The site on this DUF982 domain-containing protein, from the Rhizobium/Agrobacterium group, mixes exposed hydrophobic side chains with charged ones across helices and loops. An antibody Fv has to cover the oily surface without stripping water from glutamates and arginines that it cannot pair.

Target: MTNEVVDGRNAPRWLTPVWVRLNDGSPEAVHGPAEALEKLMFRWPPRRGRHYRSARTSCLAAVNRQMAQDLAREAFIRASLEAKLLD

Starting Fv: VH: QVQLQQSGAEVKKPGESLKISCKGSGYISPVTFIGWVRQMPGKGLEWMGIIYLGSSSTRYSPSFQGQVTISADKSISTAYMQWSSLKASDTAMYYCARNDSGISGSKKPPVPFFFAIWGQGTMVTVSS VL: DIQMTQSPSTLSASVGDRVTITCRASQSIYDDLAWYQQKPGKAPKLLIYQAKYLQSGVPSRFSGSESGTEFTLTISSLQPDDFATYYCQQWYNNEFTFGQGTKLEIK

Nothing here has been made or assayed; structures and outcomes alike are predictions. Numbering is sequential along each chain, not by an antibody scheme. Binder residues are marked heavy-chain or light-chain.

## Trial 1

Should heavy-chain I50W+I103A+S104Y+P110D be adopted, the target is predicted to be held about as tightly as by the starting Fv. In CDR-H2, heavy-chain Trp50 keeps isoleucine's contact with target Phe42 and also reaches Met41. In CDR-H3, aspartate gives up proline's packing on target Leu60, while the other replacements make little contact. Gain and loss may cancel. The starting Fv remains the working design.

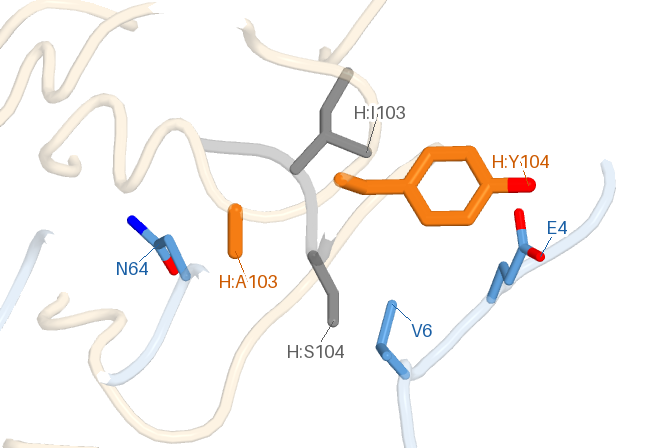
Heavy-chain S104Y+I103A near target Glu4, Val6 and Asn64, with the old binder laid onto the new pose, old side chains gray, new ones orange and target residues blue. Here and below, any dashes link polar atoms that lie close in one sampled model; some don't hold up in repeat predictions, and the text doesn't count them.

## Trial 2

In this model, heavy-chain I50L+S57D appears to leave the binder worse at binding, and it is dropped. Both original residues lie against target Phe42, and heavy-chain Ser57 hydrogen-bonds to target Glu38. The variant cannot be placed reliably, so its contacts are unknown. Repulsion between the new aspartate and that glutamate is plausible, though leucine may contribute.

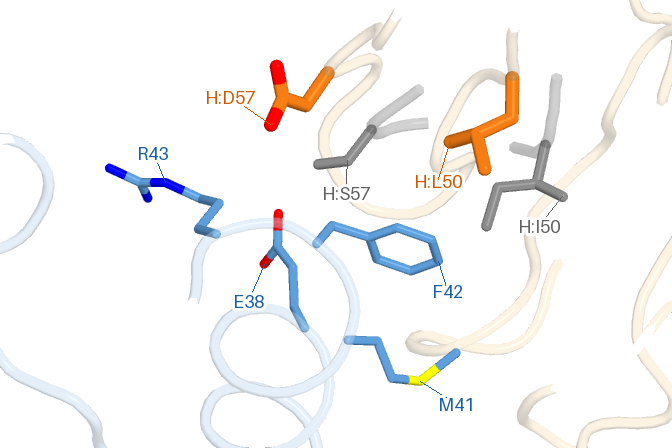
Heavy-chain S57D+I50L with target Glu38, Met41, Phe42 and Arg43.

## Trial 3

The heavy-chain I51F+R59K+G102N+I103L variant looks, by prediction, like neither a better nor a worse binder, so the working design stands. Heavy-chain Lys59 rests on target Phe42 as arginine does, and heavy-chain Leu103 gains packing on target Leu60 and Asn64. Hydrogen bonds lost elsewhere, to target Glu38 and Asn64, may offset that gain.

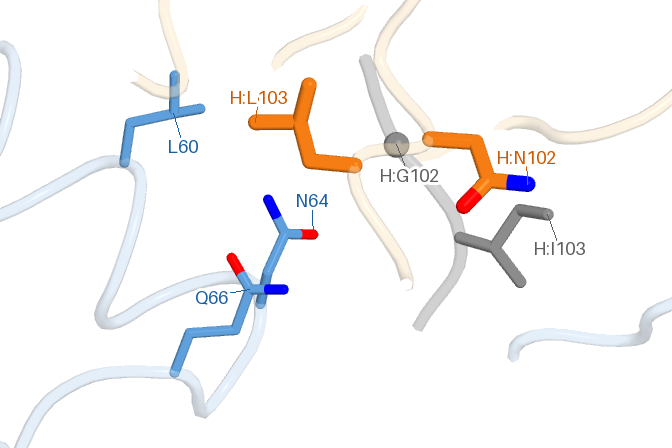
Heavy-chain I103L+G102N near target Leu60, Asn64 and Gln66, with the old binder laid onto the new pose.

## Trial 4

Should heavy-chain Y52N+V111S be adopted, the target is expected to be held more tightly. Heavy-chain Tyr52 bonds to the backbone of target Ala34 and lies against Glu38 and Phe42. Asparagine keeps the phenylalanine contact and hydrogen-bonds to the glutamate, whose charge probably suits an amide better than a ring. Heavy-chain Ser111 only grazes target Leu60, but its share cannot be separated. Both replacements enter the working design.

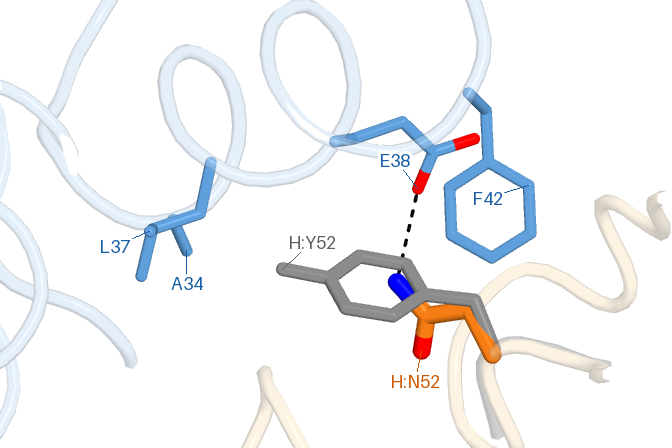
Heavy-chain Y52N with target Ala34, Leu37, Glu38 and Phe42.

## Trial 5

In this model, heavy-chain S29A+V31M+I103L with light-chain D32Q appears to leave the binder far worse at binding. Light-chain Gln32 reduces a salt bridge with target Arg56 to a hydrogen bond, a likely cost. Heavy-chain Met31 adds target Leu60 to valine's contacts, heavy-chain Leu103 meets target Asn64, and heavy-chain Ala29 stays marginal. Meanwhile heavy-chain Ile50 leaves target Phe42. The added packing does not rescue the set, which is discarded.

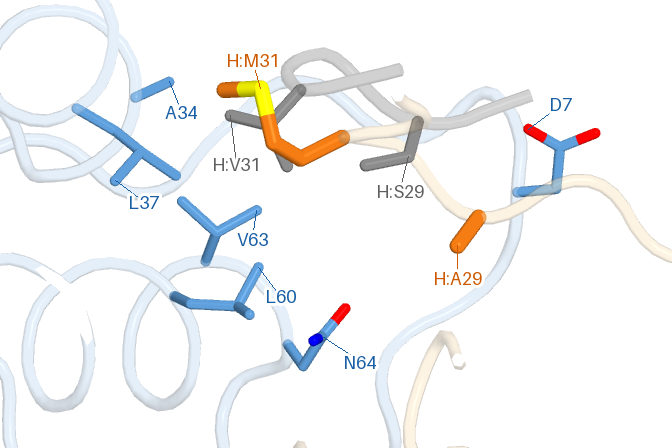
Heavy-chain V31M+S29A with target Asp7, Ala34, Leu37, Leu60, Val63 and Asn64.

## Trial 6

The heavy-chain V31I+I50L variant looks like a worse binder in the prediction, and is not kept. In CDR-H1, heavy-chain Val31 fits against target Ala34, Leu37 and Val63; isoleucine loses the last of these, and the pose shifts. Heavy-chain Leu50 still meets target Phe42. The valine's niche may not take extra bulk, although I50L is also present in the weaker variant of trial 2.

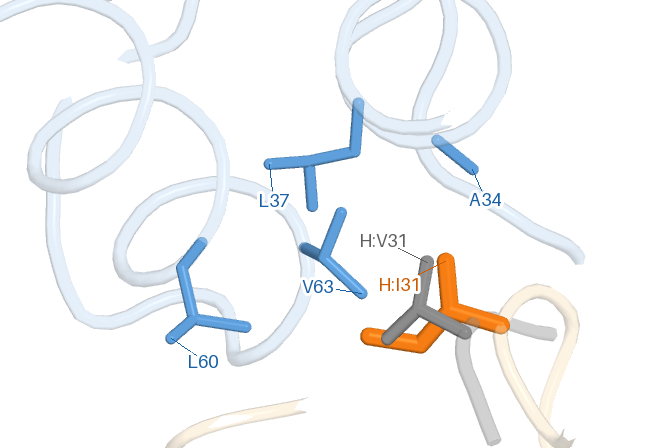
Heavy-chain V31I with target Ala34, Leu37, Leu60 and Val63.

## Trial 7

Should heavy-chain N52I with light-chain Y30R be adopted, the target is predicted to be held far more weakly. Heavy-chain Ile52 covers target Glu38 without asparagine's hydrogen bond, and heavy-chain Ser55 loses its own bond to that carboxylate. Light-chain Arg30 lies against target Arg53 as tyrosine does, but brings a like charge. Either change could be costly, and neither is kept.

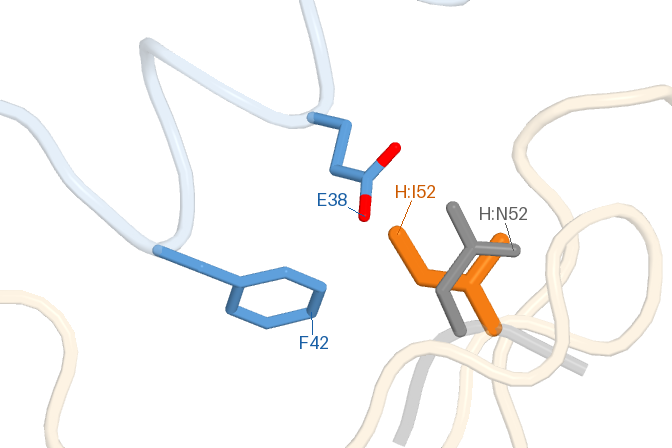
Heavy-chain N52I with target Glu38 and Phe42.

## Trial 8

In this model, light-chain Y30W+D31G appears to leave the binder no better or worse at binding. Tryptophan takes over tyrosine's packing on target Arg53, while glycine removes a salt bridge to it. That CDR-L1 bridge seems dispensable, unless the larger ring or new packing elsewhere on target Met41 compensates. The working design is unchanged.

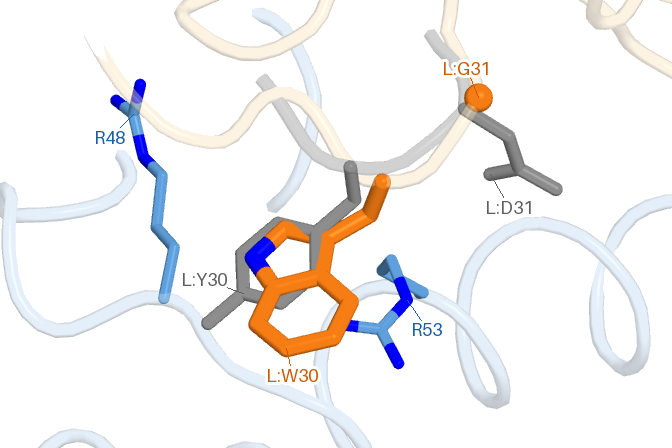
Light-chain Y30W+D31G with target Arg48 and Arg53.

## Trial 9

The variant pairing heavy-chain T58V with light-chain Y30F looks, as modelled, like neither a better nor a worse binder. Light-chain Phe30 still rests on target Arg53, suggesting that tyrosine's hydroxyl adds little. Heavy-chain position 58 only brushes target Phe42 with either side chain. The pair is set aside.

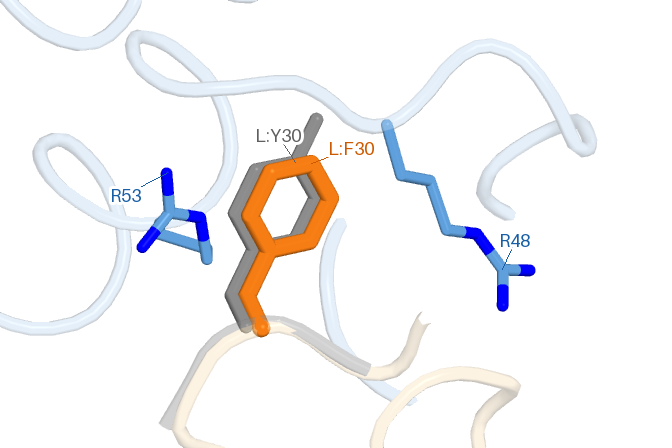
Light-chain Y30F with target Arg48 and Arg53.

## Trial 10

Should heavy-chain Y27V with light-chain Y92L be adopted, the target is expected to be held about equally tightly. Heavy-chain position 27 has no stable contact either way. In CDR-L3, leucine loses tyrosine's hydrogen bond to the target Arg48 backbone but lies against both Arg48 and Arg53, apparently an even trade. Neither replacement goes forward.

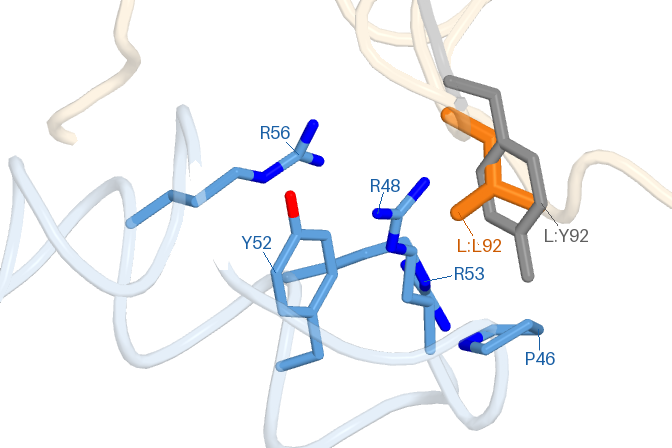
Light-chain Y92L with target Pro46, Arg48, Tyr52, Arg53 and Arg56.

## Trial 11

In this model, heavy-chain F33L+N52A+F113Y with light-chain N93L appears to leave the binder far worse at binding, and it is rejected. Heavy-chain Ala52 cannot bond to target Glu38, and the bond from heavy-chain Ser55 goes too, echoing trial 7 and suggesting an underpaired carboxylate. Heavy-chain Tyr113 also loses phenylalanine's contact with target Leu37. Heavy-chain Leu33 retains target Met41 and Phe42, and light-chain Leu93 remains peripheral.

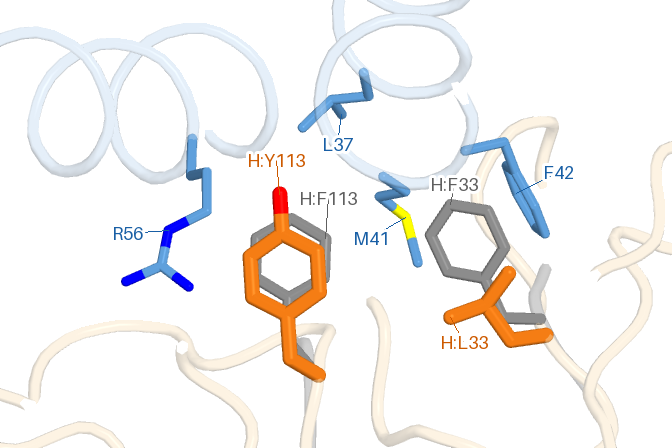
Heavy-chain F113Y+F33L with target Leu37, Met41, Phe42 and Arg56.

## Trial 12

The variant combining heavy-chain I50S+I103A+P112R with light-chain D32N looks like a far worse binder in the prediction, and is dropped. No trustworthy pose emerges, so only the old contacts offer clues. Polar side chains replace hydrophobic ones that rest on target Phe42 and Leu60, and light-chain Asn32 lacks the charge that pairs with target Arg56. Any of these could matter; I103A alters only a glancing contact.

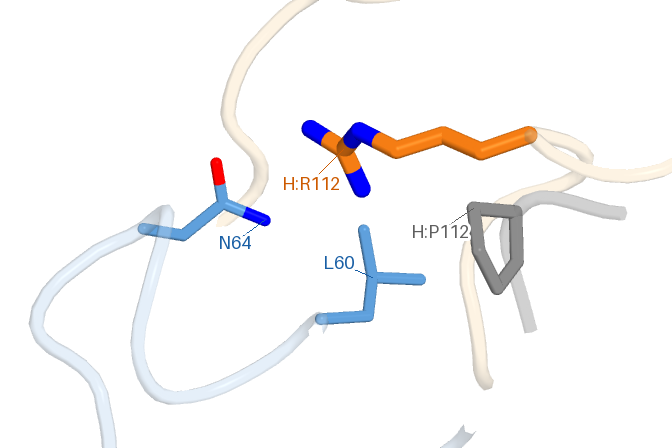
Heavy-chain P112R with target Leu60 and Asn64.

## Trial 13

Should heavy-chain G54D+S104P be adopted, the target is predicted to be held more tightly. Neither original residue has a lasting contact. Heavy-chain Asp54 now lies against target Arg9, where opposite charges may help, though no salt bridge is seen. Heavy-chain Pro104 skims target Asn64 and may stiffen CDR-H3. Elsewhere, heavy-chain Gly26 gains backbone-to-backbone hydrogen bonds with target Glu4 and Val6, engaging the N-terminal loop. Both replacements join the working design.

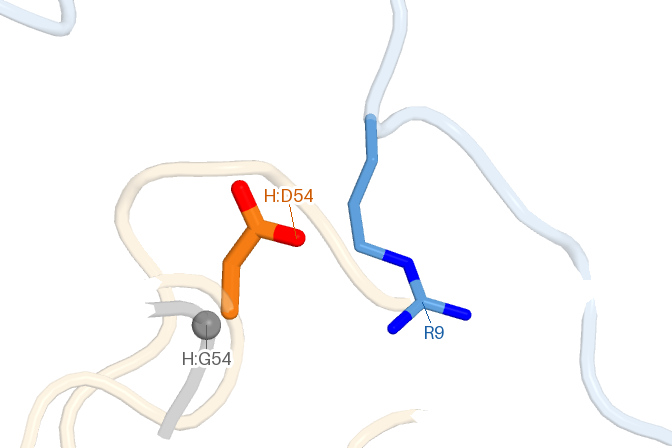
Heavy-chain G54D with target Arg9.

## Trial 14

In this model, heavy-chain Y27F+S55V appears to leave binding no better or worse, so the working design stays. Phenylalanine covers target Val6 and Gly8 just as tyrosine does. Valine gives up serine's hydrogen bond to target Glu38, which seems tolerable while heavy-chain Asn52 and Ser57 remain.

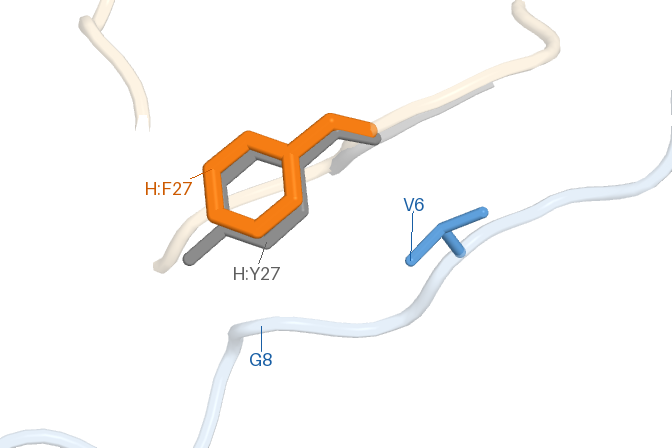
Heavy-chain Y27F with target Val6 and Gly8.

## Trial 15

The heavy-chain S29D+S57A variant looks, as computed, like a worse binder than the working design. Alanine keeps serine's packing on target Phe42 but loses the hydrogen bond to Glu38. Heavy-chain Asp29 loses faint contacts with target Gly8 and Arg9, and the nearby backbone pairing of heavy-chain Gly26 disappears. The cost may arise at either site, and the pair is discarded.

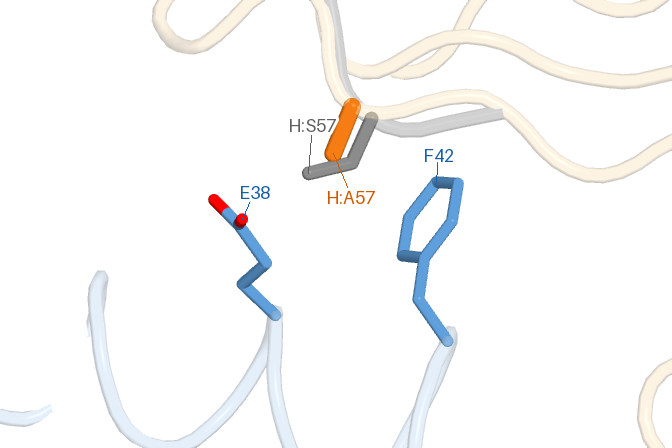
Heavy-chain S57A with target Glu38 and Phe42.

## Trial 16

Should heavy-chain S56G+I103Y with light-chain I29T+F96Y be adopted, the target is expected to be held more tightly. Light-chain Tyr96 settles onto target Met41, which phenylalanine hardly reaches. Heavy-chain Tyr103 only grazes target Asn64 and Gln66, and the other two positions have no persistent contact before or after. New hydrogen bonds link heavy-chain Arg59 to the target Phe42 backbone, and the heavy-chain Pro104 backbone to target Gln66. The benefit may be spread over several adjustments, and all four replacements are kept.

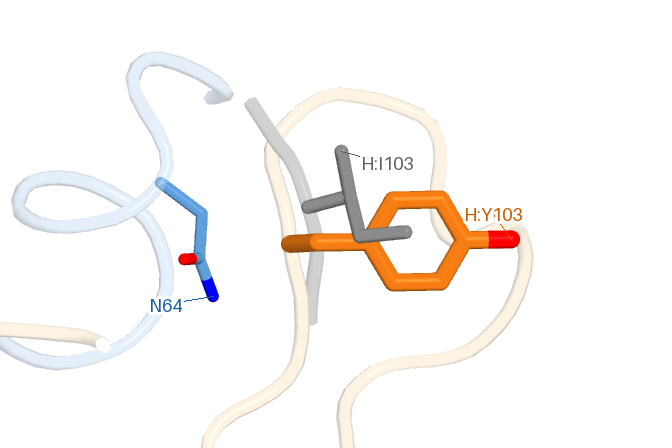
Heavy-chain I103Y with target Asn64.

## Trial 17

In this model, heavy-chain S101I+P104T appears to leave the binder far worse at binding. Isoleucine preserves the backbone bond to target Asn64 and adds packing on Leu60, but threonine loses proline's backbone bond to Gln66. Heavy-chain Gly26 again releases target Glu4 and Val6. A change in CDR-H3 shape might unsettle the wider interface, though the contacts do not show how. Neither replacement is kept.

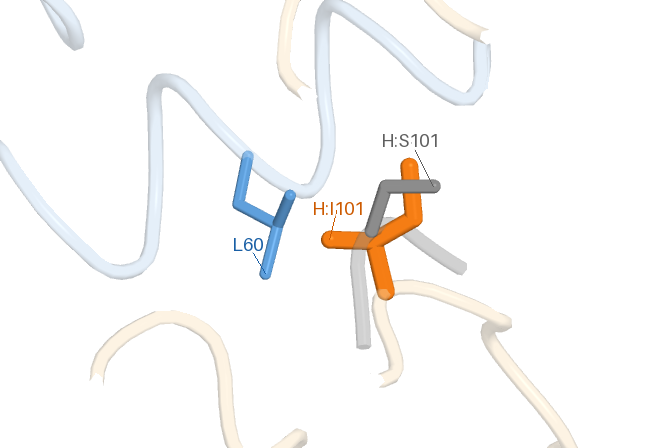
Heavy-chain S101I with target Leu60.

## The resulting design

The best design carries heavy-chain Y52N+G54D+S56G+I103Y+S104P+V111S and light-chain I29T+F96Y. It is predicted to bind far better than the starting Fv, with a confidently modelled interface.

Final Fv: VH: QVQLQQSGAEVKKPGESLKISCKGSGYISPVTFIGWVRQMPGKGLEWMGIINLDSGSTRYSPSFQGQVTISADKSISTAYMQWSSLKASDTAMYYCARNDSGYPGSKKPPSPFFFAIWGQGTMVTVSS VL: DIQMTQSPSTLSASVGDRVTITCRASQSTYDDLAWYQQKPGKAPKLLIYQAKYLQSGVPSRFSGSESGTEFTLTISSLQPDDFATYYCQQWYNNEYTFGQGTKLEIK

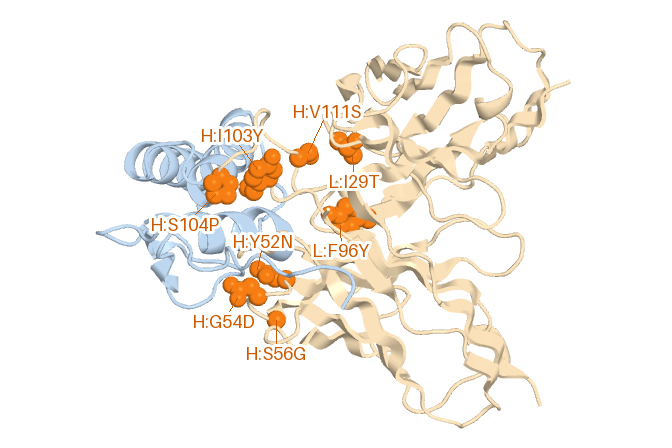
The whole final complex, with the target pale blue, the binder pale orange and side chains that differ from the start as orange spheres.

## What the target wants

Every trial changes several residues, so preferences at single positions are inferences. The predictions favor closely fitted hydrophobic cover for target Leu37, Met41, Phe42, Leu60 and Val63. It comes from a compact valine at heavy-chain 31, from heavy-chain Phe33, Ile50, Pro112 and Phe113, and from the rings of light-chain Trp91 and Tyr96.

Around this patch, they favor small hydrogen-bond donors at heavy-chain 52 and 57 for target Glu38, and a carboxylate at light-chain 32 for target Arg56. Heavy-chain Asp54 and Pro104 are favored together, along with backbone bonds from CDR-H1 to the target's N-terminal loop and from CDR-H3 to target Asn64 and Gln66. Light-chain 30 accepts different aromatic rings, and heavy-chain 55 and 58 tolerate valine.

The predictions argue against removing the donors at heavy-chain 52 or 57, neutralizing light-chain 32, enlarging heavy-chain 31, or putting polar side chains at heavy-chain 50 and 112. Extra hydrophobic contact does not appear to repay the loss of the main polar pairings.